Client: What chemical problem does a nanobody face on this Sigma-70 family RNA polymerase sigma factor from Flavobacteriaceae?

Consultant: The site lies on helices that mix acidic, polar and greasy side chains, and covering it strips water from them all. The structures and binding effects here are computed, not measured.

Client: Residues are numbered sequentially along each chain, without antibody numbering, and all mutations are in the binder.

Target: MSREKSLLEQIQSGDQRVIEEVYILYKKDFVAYASRFSVNDEDVVDIYQDSIIVLYENIISGKLVSLTSSLKTYLFAIGKYKIYNSLKIKATTKERFSDYEFLFKEDNEEDFLLKEENIEKVQKGYQGLGTRCQEVLKMFYYENLSIEEIKNRLNYTSKDVVKSQKSRCIKQLKEIVLKLR

Starting binder: QVQLVESGGGLVQAGGSLRLSCAASGRTFSLYTIGWFRQAQGKEREFVATIAPLSGRTYYTNSVKGRFTISRDDATNTVYLQMNSLKPEDTAIYYCAAAYRRRSPGLGNPAAYDYWGQGTQVTVSS

Predicted starting complex, target first:
């Protein structure tokens, strides 16, 4: 039985203190992961703590019964969603607000792609995207570049063209993920 | 559900010390943010200190920094507020409060907290 399966089962059996072990286990990796985003260090710790609590709640409520990937992957999917919500709250009228406006939309394509059960499919589907889509999505999500920076590096004529390209790339990725099953 | 009971209040001379305790009932106490608030006669309830679950991060209002220390013992479900160098301005009813998850509004806002104790009186004489 893997350590992660054992931890999940112990939490399911009501051992609340096991969640403290999970907290310690992944904290360093999450902080490193979150460094890619425009969130300050204090908010990162708070987001991680909130993510751990959501994980605990999902386990004890029965929403998470078994893992389709890893406990770490599931936890980080929760954390990524919370990072984007934090950026939404801190958005300004400057260039970065428009970069994150998708977070204000109901039922957006990225909510589907951020779900834990789709993480592995998204990674595989990314490989099936055209080169331009891979560049745009990598620059935005992995390298945390602004729309303005992406426009300049890839020589797009305007920020709106970059946003439209990103939106098309996300739609294509979702279509690929849905076909992978 | 969480129930909170404060203790350790009383009368003390300026410059003295008191240690407040907040005992909680509830099996998920270690997952709660615990805050201390105080209310002087005729004033609104104000933030004093807070301690996060798991990480143990603490925050203090400026007027108590360096004098007050919040700590938690999750094995006994108790949070402490060590109050040193007490001033007459610290006279108030002190309340323990618990919040389940970080939320907007911020943790210095009483509206962020779901559960409250009954309070314990602290009186600092000059």
């Amino acid at each position: 039985m893997s350590r992660e399966k054992s931890l999940l089962e112990q939490i399911q059996s009501g051992d609340q203190r096991v969640i403290e072990e999970v907290y310690i286990l992944y904290k360093k990796d999450f902080v490193a992961y979150a460094s890619r985003f425009s969130v300050n260090d204090e908010d990162v710790v708070d987001i991680y703590q909130d993510s751990i609590i959501v994980l605990y709640e999902n386990i004890i409520s029965g929403k998470l019964v078994s893992l389709t990937s890893s406990l770490k992957t599931y936890l980080f999917a929760i954390g990524k969603y919370k990072i984007y919500n934090s950026l939404k709250i801190k958005a300004t009228t400057k260039e970065r607000f428009s970069d994150y406006e998708f977070l204000f939309k109901e039922d957006n394509e990225e909510d589907f792609l951020l779900k834990e059960e789709n993480i592995e499919k998204v990674q595989k589907g990314y490989q099936g995207l055209g080169t331009r889509c891979q560049e745009v999505l990598k620059m935005f999500y992995y390298e945390n570049l602004s729309i303005e920076e992406i426009k300049n590096r890839l020589n797009y004529t305007s920020k709106d063209v970059v946003k439209s390209q990103k939106s098309r790339c996300i739609k294509q990725l979702k279509e690929i993920v849905l076909k992978l099953r | 559900q969480v129930q909170l009971v404060e203790s350790g209040g009383g009368l003390v001379q300026a410059g003295g010390s008191l240690r407040l305790s907040c005992a909680a009932s509830g099996r998920t106490f270690s997952l709660y943010t615990i805050g201390w608030f105080r209310q002087a006669q005729g004033k609104e309830r104000e933030f004093v200190a807070t301690i996060a679950p798991l990480s143990g991060r603490t925050y203090y209002t400026n007027s108590v920094k360096g004098r007050f220390t919040i700590s938690r013992d999750d094995a006994t479900n108790t949070v402490y507020l060590q109050m040193n160098s007490l001033k007459p301005e610290d006279t108030a009813i002190y309340y323990c409060a618990a919040a389940y998850r970080r939320r907007s509004p911020g943790l210095g806002n009483p509206a962020a907290y779901d559960y409250w104790g009954q309070g314990t009186q602290v009186t600092v004489s000059s």

Each trial alters the template, the best design so far. The first combines Arg27Tyr, Thr28Val, Ala52Leu and Leu54Gln. In CDR1, Arg27 grazes target Gln16 and Thr28 hydrogen-bonds to it through the backbone. In CDR2, Ala52 brushes target Gln49, while Leu54 rests on target Glu20, Tyr23 and Ile52. What's this likely to do to binding?

Consultant: Likely diminish it. No reliable pose emerges. Glutamine may suit that partly greasy patch poorly, though simultaneous mutations share the blame.

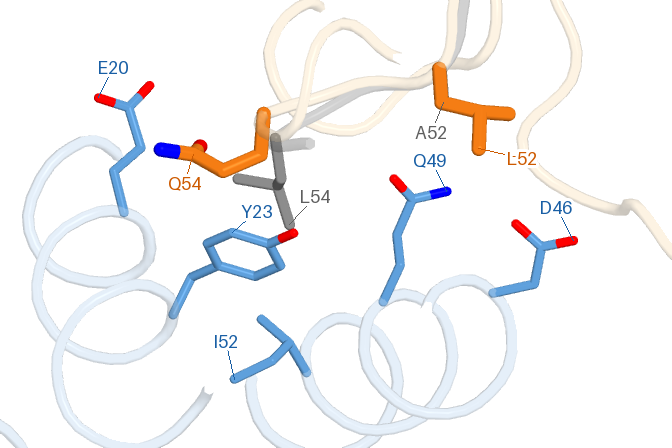
Leu54Gln and Ala52Leu are overlaid on the earlier pose near target Tyr23, Gln49 and Ile52, with old side chains gray, new ones orange and target residues blue. Throughout, dashed lines are the polar contacts of just the one model drawn; the text counts only contacts that most of the models share.

Client: Ser55 hydrogen-bonds to target Gln49, Tyr59 skims target Asp46, and CDR3's Tyr100 lies against target Ile53 and Glu57. Does the Ser55Thr, Tyr59Phe, Tyr100Lys variant enhance binding?

Consultant: No, it is predicted to reduce binding, and its placement is uncertain. Lysine could pair with the glutamate, but may cover the isoleucine less well than a ring.

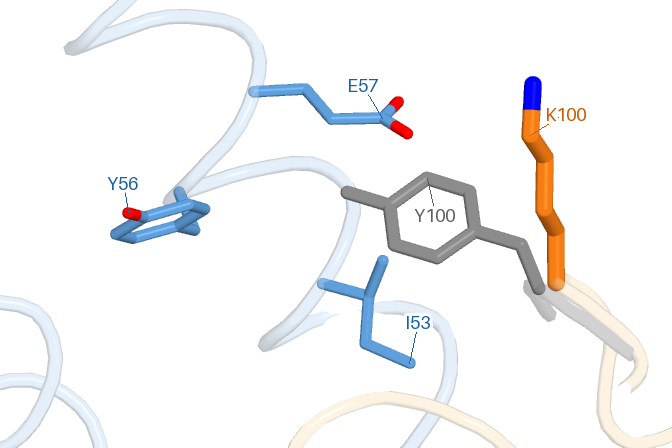
Tyr100Lys is overlaid on the earlier pose beside target Ile53, Tyr56 and Glu57.

Client: Next come Thr28Ser, Leu54Val, Tyr59Ile and Arg101Lys. Besides the contacts already described, Arg101 touches target Ile53 and forms a salt bridge with target Glu57, near the like charge of target Lys82. Is this variant worse than the template?

Consultant: Yes, it is predicted to be worse, with no convincing docking. Valine and lysine keep the original chemistry but are shorter, so reach may matter.

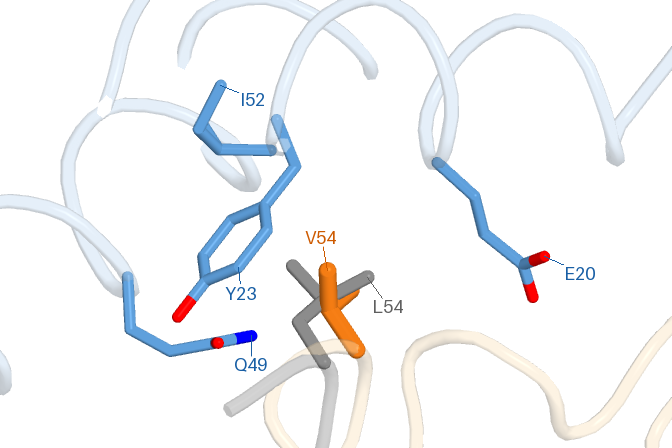
Leu54Val is shown with target Glu20, Tyr23, Gln49 and Ile52.

Client: Arg57 pairs with target Asp46 and hydrogen-bonds to the backbone of target Glu42. What are Arg27Leu, Arg57Ser, Tyr100Gln and Arg101His likely to do, with the other old contacts as before?

Consultant: Likely diminish binding. The complex is poorly defined, and removing arginines that pair with target acids is a plausible cause.

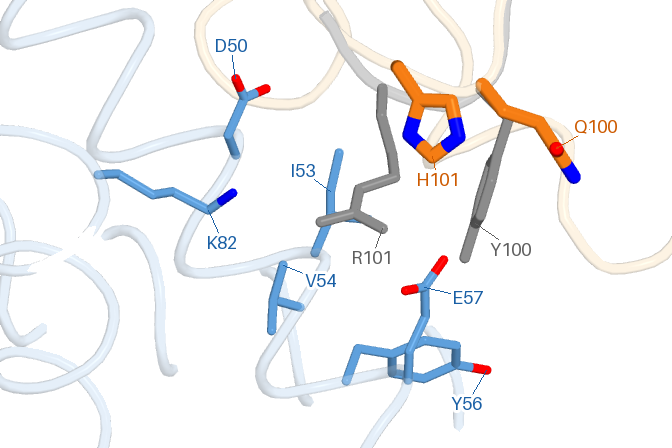
Arg101His and Tyr100Gln are overlaid on the earlier pose near target Ile53, Glu57 and Lys82.

Client: Do Arg27Lys, Leu54Phe, Ser55Asp and Gly108Ser enhance binding? The old residues respectively graze target Gln16, cover the patch around target Tyr23, bond to target Gln49 and make no lasting contact.

Consultant: Yes, they are predicted to enhance it, and this becomes the template. Phe54 keeps leucine's contacts and adds target Gln49 and Ile53. Asp55 hydrogen-bonds to target Tyr23 and forms a salt bridge with target Lys27. Binder Arg57 trades target Glu42 for Gln49, while binder Lys27 and Ser108 hold no steady contact. The broader ring and new charge pair probably help, though neither is tested alone.

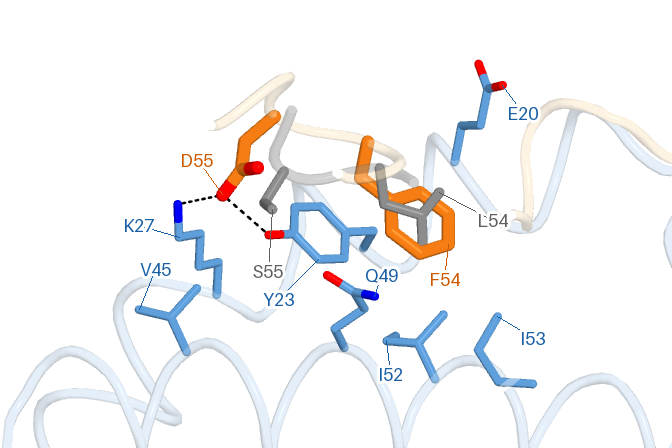
Leu54Phe and Ser55Asp are shown with target Tyr23, Lys27, Gln49, Ile52 and Ile53.

Client: Leu31 leans on target Tyr56, and Tyr100 on target Ile53 and Glu57. Arg101 now pairs with target Glu57 and Glu116, and Arg102 with target Asp46. Is the Leu31Asn, Tyr100Phe, Arg101Lys, Arg102Leu variant worse than the template?

Consultant: Yes, far worse in the prediction, without a dependable pose. Leucine cannot maintain a salt bridge, and asparagine offers the target's tyrosine little greasy surface, so either could contribute.

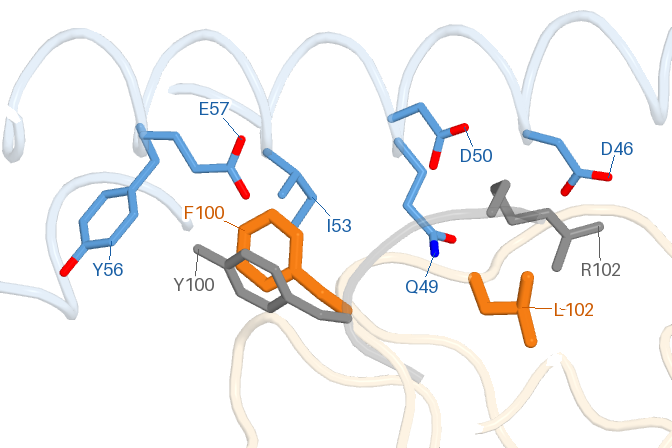
Tyr100Phe and Arg102Leu are overlaid on the earlier pose near target Asp46, Asp50, Ile53 and Glu57.

Client: What are Thr28Tyr, Phe54Tyr, Arg101His and Arg102Lys likely to do? Thr28 touches target Gln16, Phe54 spans target Tyr23, Ile52 and Ile53, and both arginines pair with acids.

Consultant: Likely diminish binding sharply. The binder finds no clear placement. A hydroxyl on the ring at 54 may be costly to bury, and histidine, mostly neutral, would weaken charge pairing.

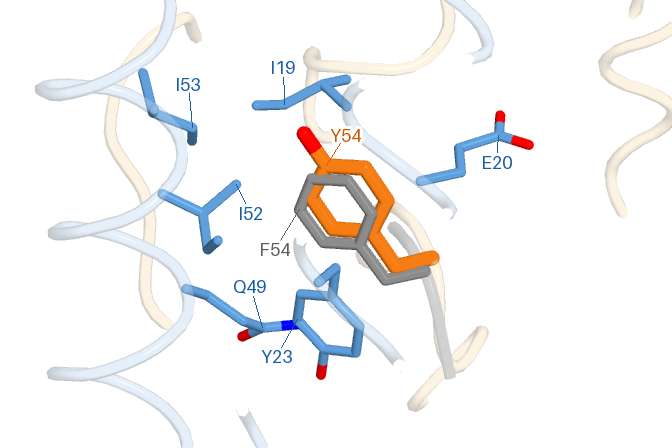
Phe54Tyr is shown among target Ile19, Glu20, Tyr23, Ile52 and Ile53.

Client: Ser30 hydrogen-bonds to target Glu20, Thr33 just reaches target Gln49, and Phe54 sits as before. Does the Ser30Ala, Thr33Val, Phe54Tyr variant enhance binding?

Consultant: No, predicted binding falls steeply and the pose is unresolved. Tyrosine at 54 is again a suspect, but so is losing serine's hydrogen bond.

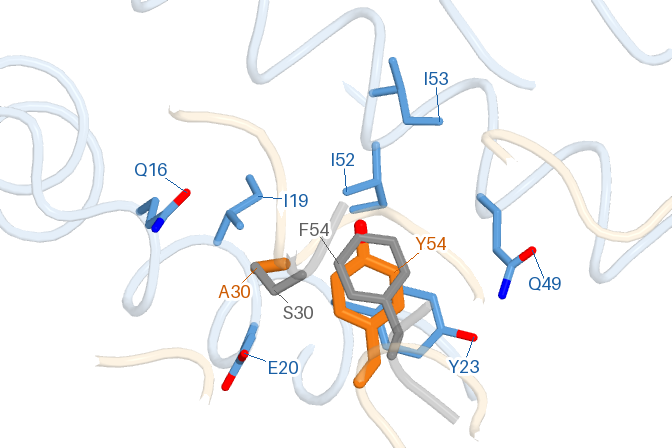
Phe54Tyr and Ser30Ala are shown with target Gln16, Glu20, Tyr23 and Ile52.

Client: Now take Thr28Phe, Phe54Ile, Asp55Ser and Tyr59Arg. Thr28 and Phe54 sit as before, Asp55 engages target Tyr23 and Lys27, and Tyr59 brushes target Glu42. Is this worse than the template?

Consultant: Yes, it is expected to be worse, with no trustworthy arrangement. It gives up both the flat ring and aspartate's charge, which may outweigh anything the added arginine offers.

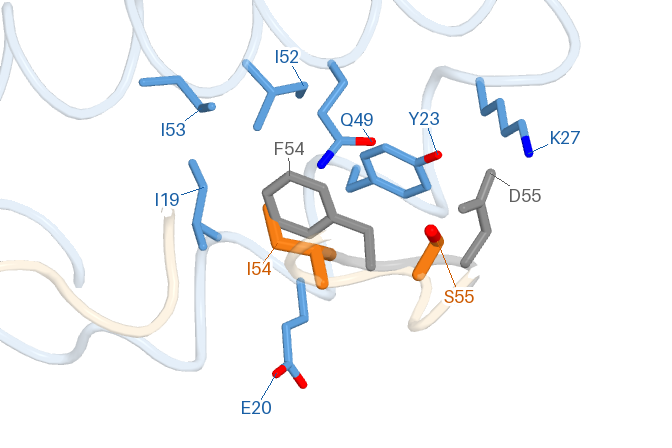
Phe54Ile and Asp55Ser are shown with target Tyr23, Lys27, Ile52 and Ile53.

Client: Phe54, Tyr100 and Arg101 all touch target Ile53. What are Phe54Ala, Tyr100Val and Arg101Trp likely to do?

Consultant: Likely diminish binding greatly. No firm pose appears. Smaller side chains probably leave that isoleucine poorly covered, and tryptophan brings no charge for the target's glutamates.

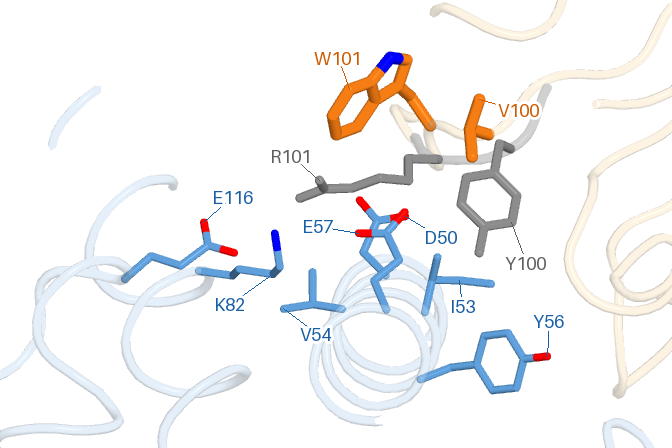
Arg101Trp and Tyr100Val are overlaid on the earlier pose near target Ile53, Glu57 and Glu116.

Client: Ala99, in CDR3, has no persistent contact with the target. Does Ala99Leu alone enhance binding?

Consultant: Yes, it is predicted to, and it joins the template. Leu99 also stays off the target, but binder Arg101 now rests against target Asp50. The leucine earns the credit, perhaps by bracing the loop, although contacts alone don't establish why.

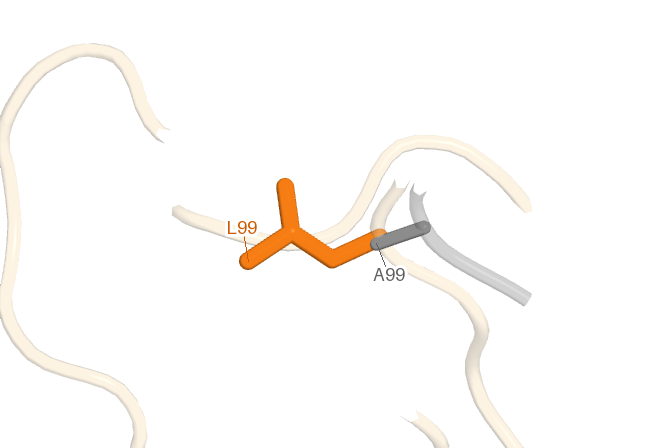
Ala99Leu is shown, with no target residue close enough to draw.

Client: Phe54 covers its patch, Asp55 pairs with target Lys27, and Arg101 now pairs with target Asp50 and Glu57. Is the Phe54Gln, Asp55Phe, Arg101Ala variant worse than the template?

Consultant: Yes, it is modelled as far worse, and cannot be placed with confidence. Salt bridges are removed, and a ring at 55 apparently cannot make up for that and the lost ring at 54.

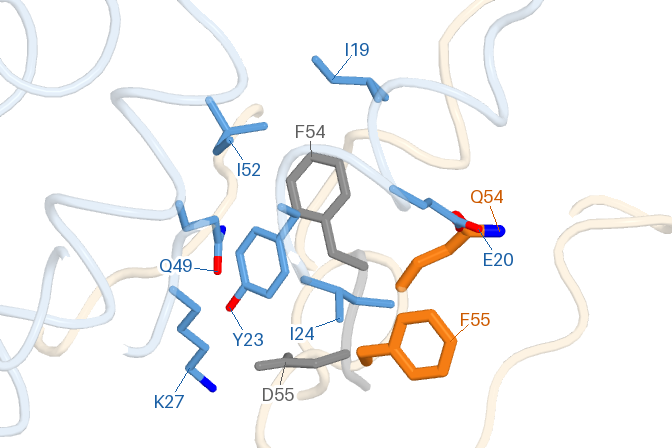
Phe54Gln and Asp55Phe are overlaid on the earlier pose near target Tyr23, Lys27 and Ile52.

Client: Thr33 now hydrogen-bonds to target Gln49, Pro53 nestles against the same residue, and Arg103 has no stable partner. What are Thr33Ala, Pro53Leu and Arg103Leu likely to do?

Consultant: Likely diminish binding considerably, leaving the pose in doubt. Losing threonine's hydroxyl may matter, as may losing positive charge near an acidic surface.

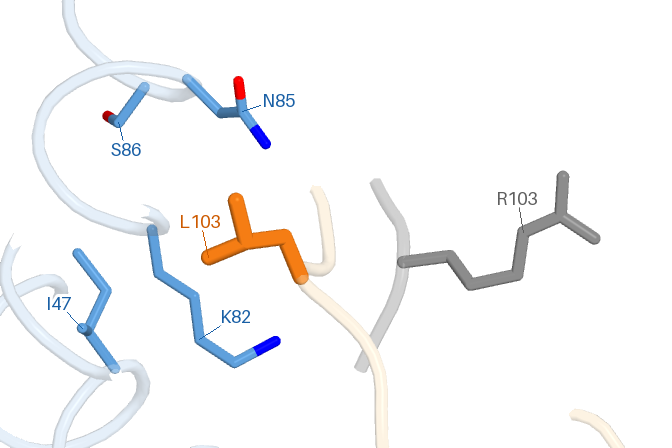
Arg103Leu is shown with target Ile47, Lys82, Asn85 and Ser86.

Client: Do Leu31Phe, Pro53Arg, Phe54Asn and Tyr100Leu enhance binding? Leu31 meets target Tyr56, Pro53 meets target Gln49, Phe54 covers its patch, and Tyr100 now hydrogen-bonds to target Glu57.

Consultant: No, the prediction is a large reduction, with no settled complex. Removing both rings from target Ile53 could explain it, and would mask any benefit from the other mutations.

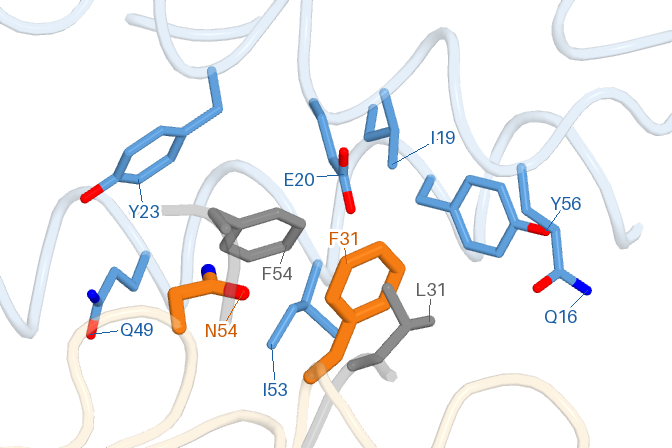
Phe54Asn and Leu31Phe are shown with target Ile19, Tyr23, Ile53 and Tyr56.

Client: Ala52 grazes target Gln49, Pro53 lies against it, and Tyr59 now makes no steady contact. Is the Ala52Lys, Pro53Arg, Tyr59Ile variant worse than the template?

Consultant: No, it is predicted to be better, and becomes the template. Lys52 forms a salt bridge with target Asp46. Arg53 forms one with target Asp50, lies along target Ile53 and makes a backbone hydrogen bond with target Gln49. Ile59 stays clear. Binder Leu31 gains target Ile53, and Asp55 moves its hydrogen bond from target Tyr23 to Gln49. Matching the aspartates probably drives the gain. Pro53Arg and Tyr59Ile each appeared in a losing variant, so a combined loss need not condemn every mutation in it.

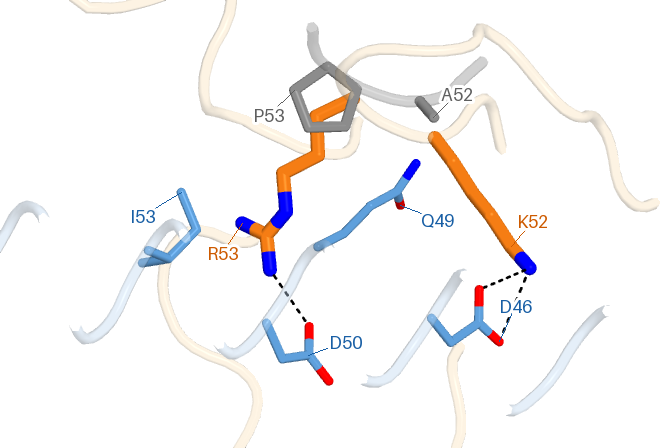
Pro53Arg and Ala52Lys are shown with target Asp46, Gln49, Asp50 and Ile53.

Client: What are Lys27Arg, Ile34Met, Arg53Pro and Ser108Gly likely to do? Binder Lys27 now has a backbone hydrogen bond with target Gln16, Arg53 holds the contacts just described, and Ile34 and Ser108 have no regular partners.

Consultant: Likely diminish binding greatly. Arg27 only skims target Gln16, Pro53 merely touches target Gln49, and Met34 and Gly108 stay clear. Binder Asp55 regains its bonds to target Tyr23 and Lys27, but Leu31 and Phe54 both lose target Ile53. This suggests that the arginine's salt bridge and coverage of that isoleucine matter more, though no mutation is isolated.

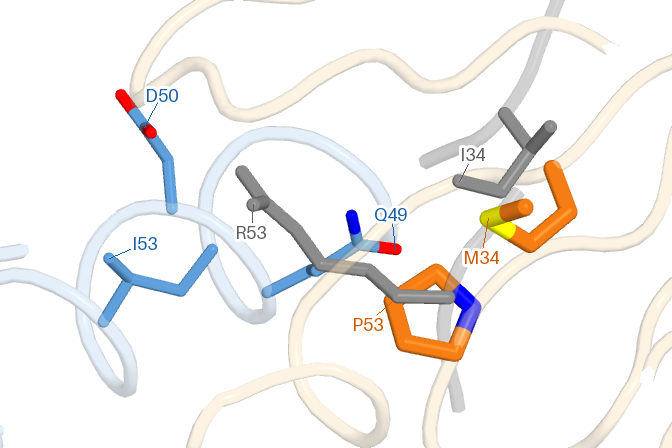
Arg53Pro and Ile34Met are shown with target Gln49, Asp50 and Ile53.

Client: Which design comes out best overall?

Consultant: The one carrying Arg27Lys, Ala52Lys, Pro53Arg, Leu54Phe, Ser55Asp, Tyr59Ile, Ala99Leu and Gly108Ser. It is predicted to bind far better than the start, with moderate confidence in its interface.

Final binder: QVQLVESGGGLVQAGGSLRLSCAASGKTFSLYTIGWFRQAQGKEREFVATIKRFDGRTIYTNSVKGRFTISRDDATNTVYLQMNSLKPEDTAIYYCAALYRRRSPGLSNPAAYDYWGQGTQVTVSS

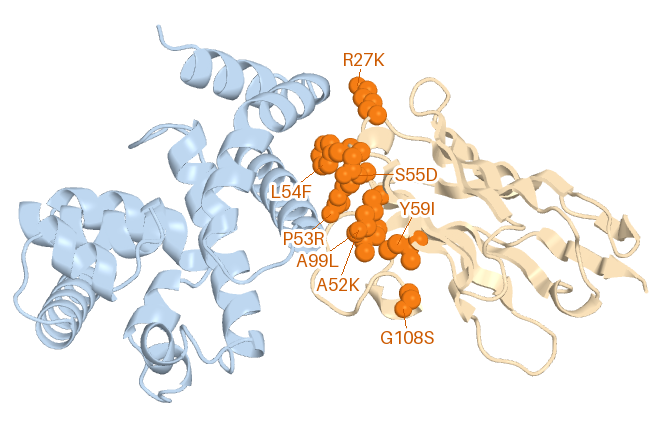
The whole final complex shows the target in pale blue, the binder in pale orange and side chains that differ from the start as orange spheres.

Client: So what does this target want from a binder?

Consultant: The predictions favor long, positive side chains facing its acids: binder Lys52 and Arg57 at target Asp46, Arg53 and Arg102 at target Asp50, and Arg101 at target Glu116. They favor hydrophobic cover around target Ile53, from binder Phe54, Leu31 and Tyr100, with Phe54 also reaching target Tyr23 and Ile52. Hydrogen bonds complete the interface, from binder Ser30, Asp55 and Tyr100 to target Glu20, Gln49 and Glu57 respectively, while Leu99 helps without touching the target.

They argue against smaller or more polar residues at binder position 54, replacing Tyr100, and shortening or neutralizing the interface arginines. Those warnings all come from combined mutations, so each is a lead to test singly.